User: The target is a TfoX domain-containing protein from Xanthomonadales, possibly a single domain of it, and the binder is a 63-residue minibinder.

Target: MLWQPAVRRSTMATGRDFVDHVIEQSGLAARLSARSMFGEYALYLDETLVGYCADNSLYAKYVPQTAAVLEGLPRQPLYPGSKPHALLDELLDEPQRLRELLLALHARLPPPVPRAASRGQRGARGPRR

Starting binder: QDLIEKLKKFKDDPIIRKFLELFAKNGGDPVEEFKKYLKENGYDAEEALNMFEYKVRKLLEQQ

Where do they meet?

Reply: The site spans strands and loops of the target, where nonpolar M37 and F38 and aromatic Y52 and Y79 lie among charged R35, E40 and K61. The binder covers it mainly with helix 4 and the preceding loop. All structures and outcomes here are computed predictions, so real binding may differ.

User: Taking this binder as the template, the best design so far, what do A48W and K55W do?

Reply: In helix 4, A48 grazes the target's M37 and F38, while K55 rests on F38 and forms a salt bridge with target E40. Predicted affinity falls. Both tryptophans find nonpolar contacts, but the salt bridge goes, the binder shifts, and its I15 and F34 leave F38. The added bulk probably disturbs the fit.

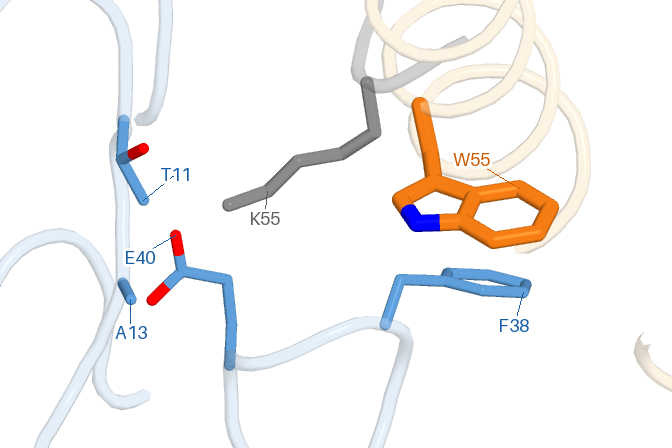
K55W near target F38 and E40, with the old side chain gray, the new one orange and target residues blue. Only one of the repeated predictions is pictured each time, with dashes for its possible hydrogen bonds; the description keeps to bonds found in a majority of the models.

User: What about Y43W with A48E?

Reply: Loop residue Y43 lies against target R35, M37 and A42 and hydrogen-bonds to the S36 backbone; A48 sits by M37 and F38. This design is far less likely to bind, by the model. No reliable pose emerges. A larger ring or a charge beside nonpolar groups could be responsible.

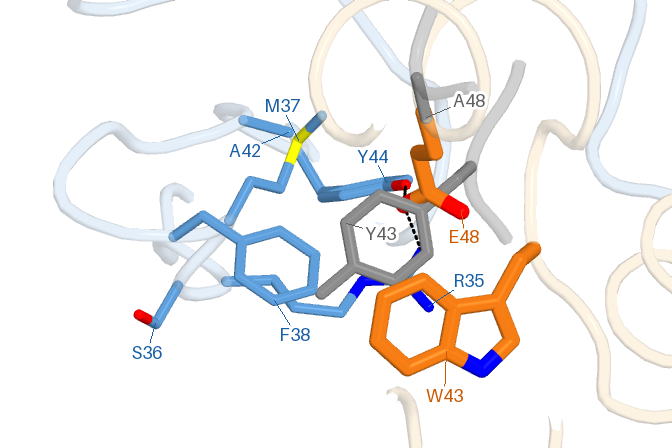
Y43W and A48E with target R35, S36, M37 and F38.

User: And K9E with G42F?

Reply: K9 in helix 1 has no stable target contact, and loop residue G42 hydrogen-bonds through its backbone to target Y44. The pair is computed to be unfavorable. F42 loses that bond and only brushes target R35 and Y44, suggesting that the loop relies on glycine's backbone freedom.

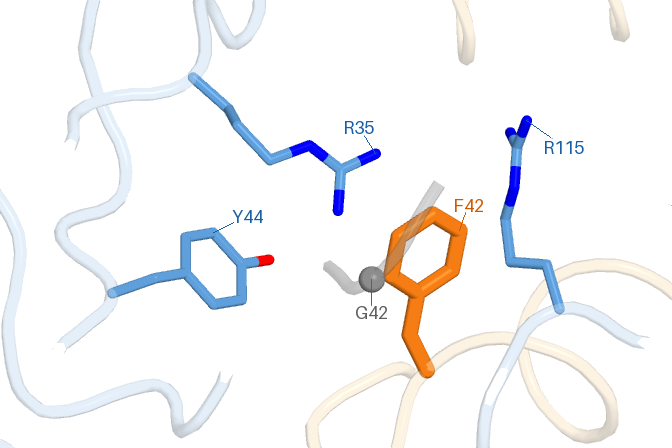
G42F with target R35, Y44 and R115.

User: How do I15L and F52L fare?

Reply: I15 in helix 2 touches target M37 and F38, and F52 in helix 4 also meets F38. Predicted affinity rises sharply, and this design becomes the template. Both leucines keep those contacts, and binder I16 now reaches F38. The reshaped nonpolar surface may fit that ring better, though neither mutation can be credited alone.

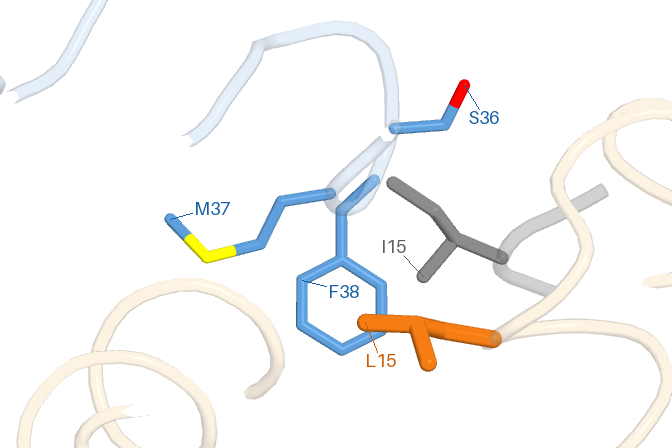
I15L with target M37 and F38, the old binder overlaid on the new pose.

User: What happens with E40D and D44L?

Reply: The binder's E40, in helix 3, grazes target R115, while its loop residue D44 forms a salt bridge with target K61. The change is predicted to be deleterious. D40 still grazes R115, and L44 lies against target L49 and K61. That packing apparently fails to repay the lost charge pair.

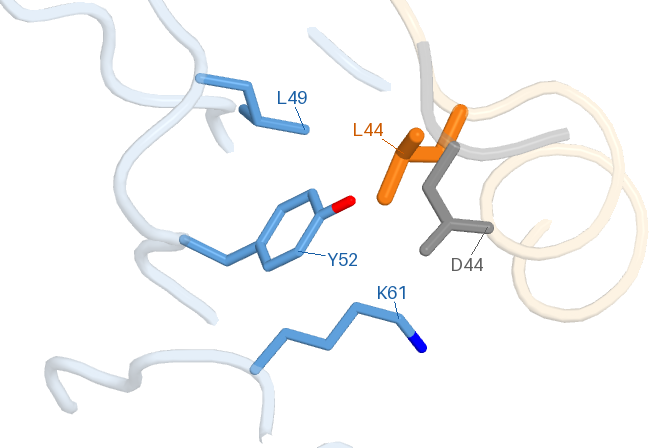
D44L with target L49, Y52 and K61.

User: What of D29G and Y43F?

Reply: Both are in loops. D29 has no lasting target contact; Y43 touches target R35 and M37 and bonds to the S36 backbone. Predicted affinity drops. G29 makes no steady contact either, and F43 keeps the packing without the hydrogen bond, which points to the missing hydroxyl.

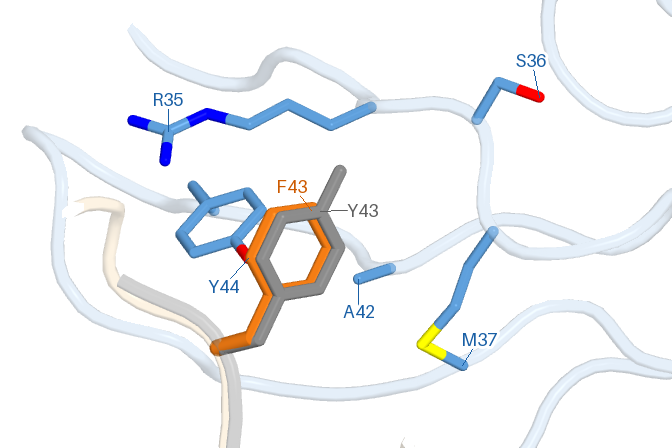
Y43F with target R35, S36 and M37.

User: Suppose the mutations are L15T and E47K?

Reply: L15 covers target M37 and F38. E47 in helix 4 hydrogen-bonds to target Y52 and H85 and lies against K61. By the model, binding becomes much less likely. T15 gains a bond to the F38 backbone but leaves M37. K47 touches target Y52, L78 and H85 with neither hydrogen bond. Reduced nonpolar cover and a positive charge near K61 may both hurt.

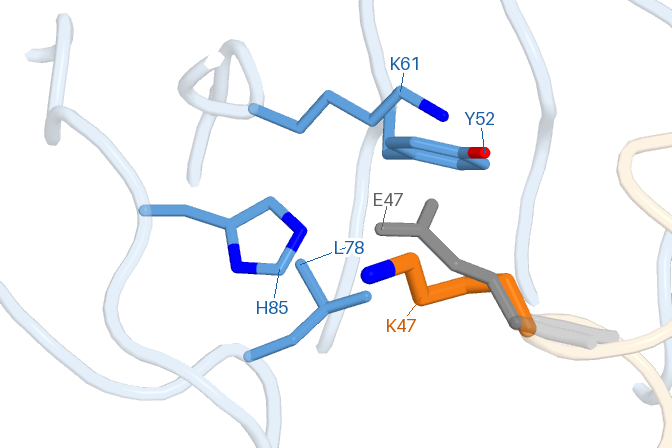
E47K with target Y52, K61, L78 and H85.

User: And D13E with I16V?

Reply: Loop residue D13 bonds to the backbone of target F38 and G39, and both it and I16 in helix 2 touch F38. The pair is predicted to be neutral, so the template stays. E13 bonds to target S36 and G39, while V16 still meets F38. These conservative changes seem to trade comparable contacts.

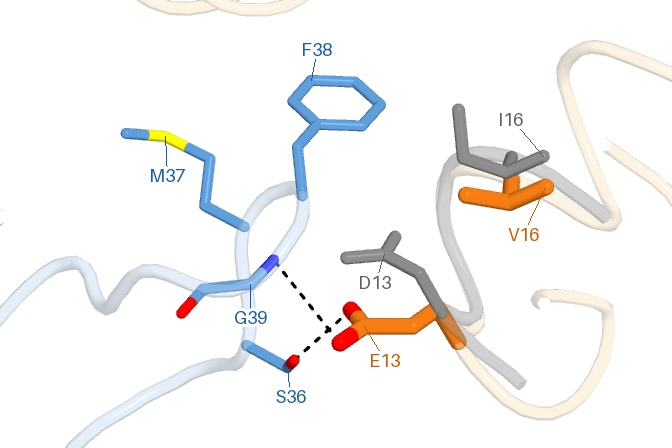
D13E and I16V with target S36, F38 and G39.

User: What do I16K and E47Q do?

Reply: I16 rests on target F38, and E47 bonds to target Y52 and H85. Predicted affinity falls steeply, and the model cannot place the binder with confidence. Plausible causes are a new charge in the nonpolar cluster and the loss of a negative charge beside target K61.

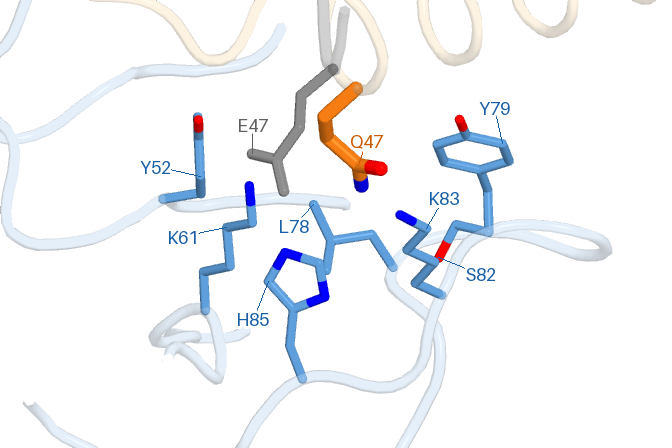
E47Q with target Y52, K61 and H85.

User: How about L52K with K55E?

Reply: Both residues touch target F38. In this template K55 also bonds to the backbone of target M12 and F38 and pairs with target E40. The design is computed to be highly unfavorable, with no dependable pose. K52 would put charge against an aromatic ring once met by leucine, and E55 would probably repel E40.

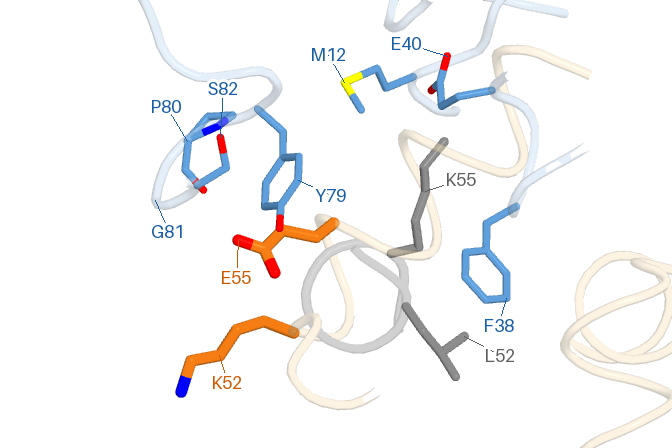
K55E and L52K overlaid on the template's pose, with target M12, F38 and E40.

User: What comes of K6I and F10Y?

Reply: Both lie in helix 1, where K6 has no steady target contact and F10 touches target T11. This design is more likely to bind, by the model, and becomes the template, retaining L15 and L52. Neither new residue holds a steady contact, so the contacts do not explain the gain.

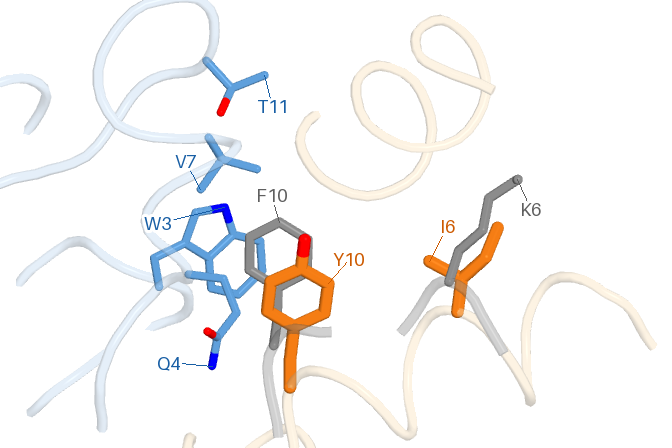
F10Y and K6I with target W3, Q4, V7 and T11.

User: And L15R with E47P?

Reply: L15 sits on target M37 and F38, while E47 bonds to target Y52 and H85. The pair is predicted to be strongly deleterious, and the pose is uncertain. Arginine likely suits the nonpolar patch poorly, and proline both removes the carboxylate and may distort helix 4.

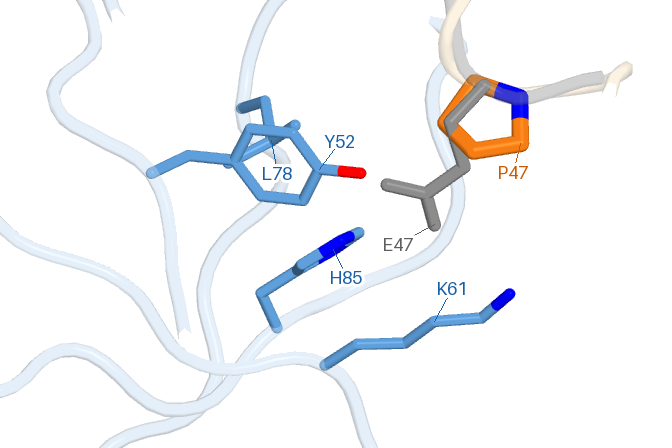
E47P overlaid on the template's pose, with target Y52, K61 and H85.

User: What about D13I and K55L?

Reply: D13 bonds to the target's F38 backbone; K55 bonds to the backbone at M12 and F38 and pairs with target E40. There is a large fall in predicted affinity. I13 loses steady contact, and L55 keeps only its packing against F38. Nonpolar side chains apparently cannot replace these polar links.

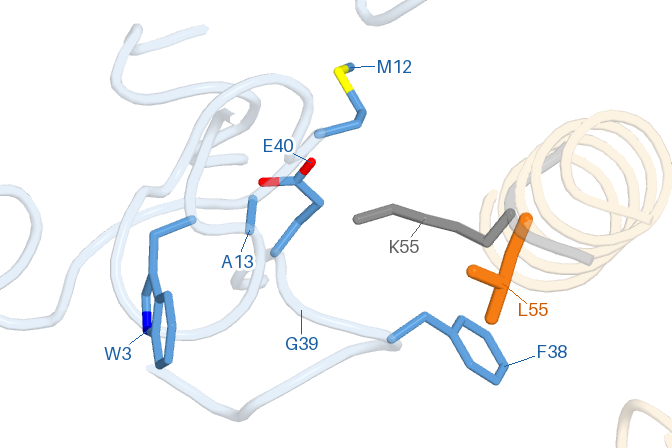
K55L with target M12, F38 and E40.

User: How does E47Q fare alongside A48P?

Reply: E47 bonds to target Y52 and H85, and A48 lightly touches target M37 and F38. The model makes binding far less likely. Q47 lies against target Y52 and L78 without those bonds. P48 packs more closely and some contacts form elsewhere, but binder N50 loses its backbone bond to target Y79. Lost charge or a strained helix could each contribute.

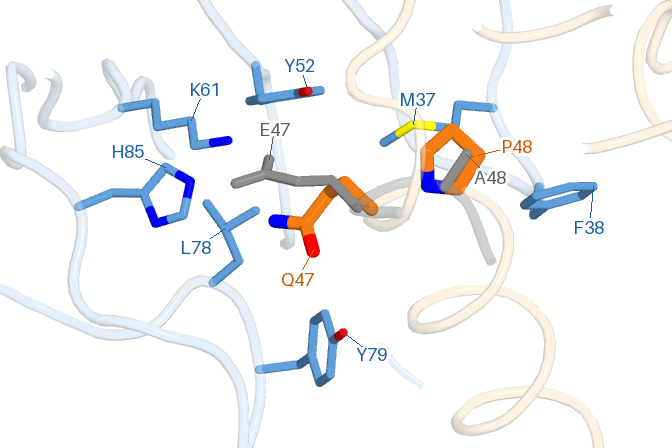
E47Q and A48P with target M37, F38, Y52 and H85.

User: What if E47A is paired with K55R?

Reply: E47 engages target Y52, H85 and K61, while K55 engages target M12, F38 and E40. The result is computed to be very unfavorable. A47 merely touches Y52. R55 keeps the salt bridge and the F38 backbone bond but loses the M12 bond. Position 47 loses more and is the likelier cause, although the effects are not separated.

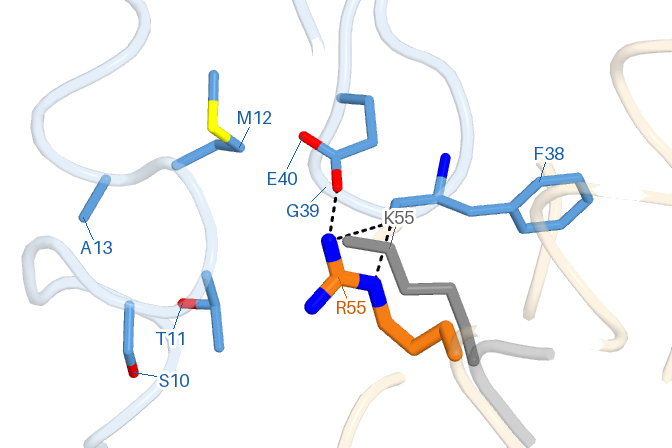
K55R with target M12, F38 and E40.

User: And K9L with E47P?

Reply: K9 has no regular partner on the target, whereas E47 bonds to target Y52 and H85. Predicted affinity drops greatly. Neither new residue makes steady contact, and binder M51 loses its backbone bond to target Y79. Proline probably does the damage by removing the polar anchor and unsettling the helix.

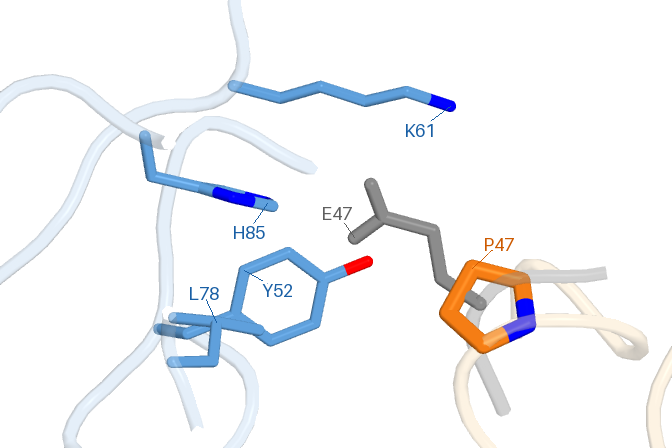
E47P with target Y52, K61, L78 and H85.

User: What do Y37F and L52F do?

Reply: Y37 in helix 3 lacks a stable target contact, and L52 meets target F38. The design is less likely to bind, by the model. F37 stays out of steady contact and F52 still meets F38, but binder L15 leaves target M37. This suggests that leucine fits the cluster better, though Y37F may also matter.

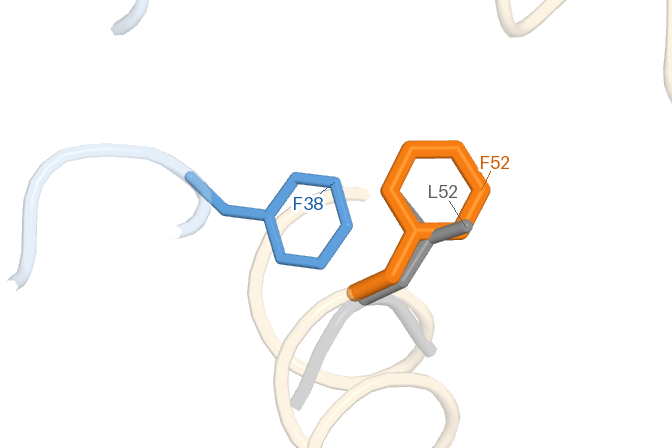
L52F with target F38.

User: How about F34Q with Y54H?

Reply: F34 in helix 3 lies against target F38, and Y54 in helix 4 against target Y79 and P80. The mutations are predicted to be severely deleterious. Q34 scarcely reaches F38, H54 leaves P80, and binder M51 loses its packing against M37 and F38 and its bond to Y79. Smaller, more polar side chains may loosen both patches.

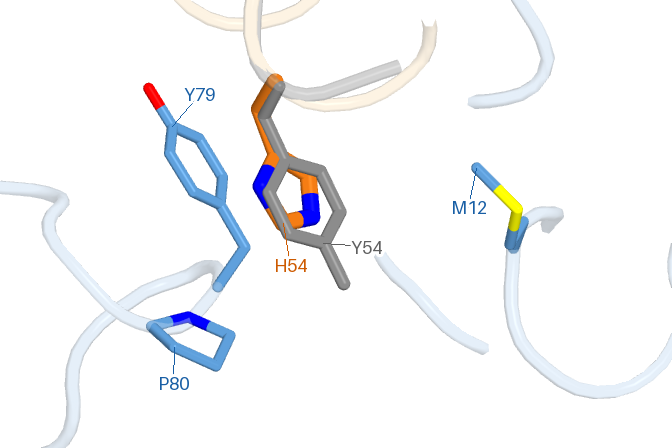
Y54H with target M12, Y79 and P80.

User: Which design comes out best overall?

Reply: The one carrying K6I, F10Y, I15L and F52L. Its predicted affinity is far above that of the starting binder, and its interface is modelled with confidence.

Final binder: QDLIEILKKYKDDPLIRKFLELFAKNGGDPVEEFKKYLKENGYDAEEALNMLEYKVRKLLEQQ

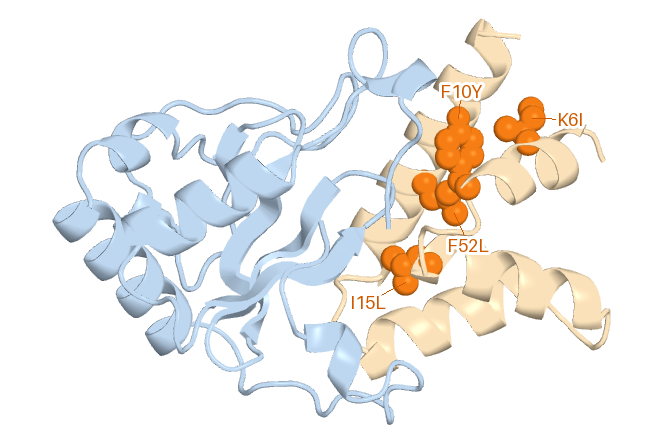
The whole final complex, with the target pale blue, the binder pale orange and the side chains changed from the start as orange spheres.

User: What does this target want from a binder?

Reply: The predictions favor a close nonpolar fit around target F38, supplied by binder L15, I16, F34, M51 and L52, with L15 and M51 also covering M37. They favor tyrosine at binder position 54, against target Y79 and P80, and at 43, where it both packs and bonds to the target's S36 backbone.

Around that core, they favor matched polar groups: binder E47 for target Y52 and H85, binder D44 for target K61, and binder K55 for target E40 and the nearby backbone. An acidic residue at binder position 13, glycine at 42 and a small alanine at 48 also appear to suit the site.

The designs argue against charged or polar residues in the nonpolar cluster, bulk at 42 or 48, proline at 47 or 48, and exchanging salt bridges for nonpolar contact. Because the mutations come in pairs, each preference at a single position remains an inference.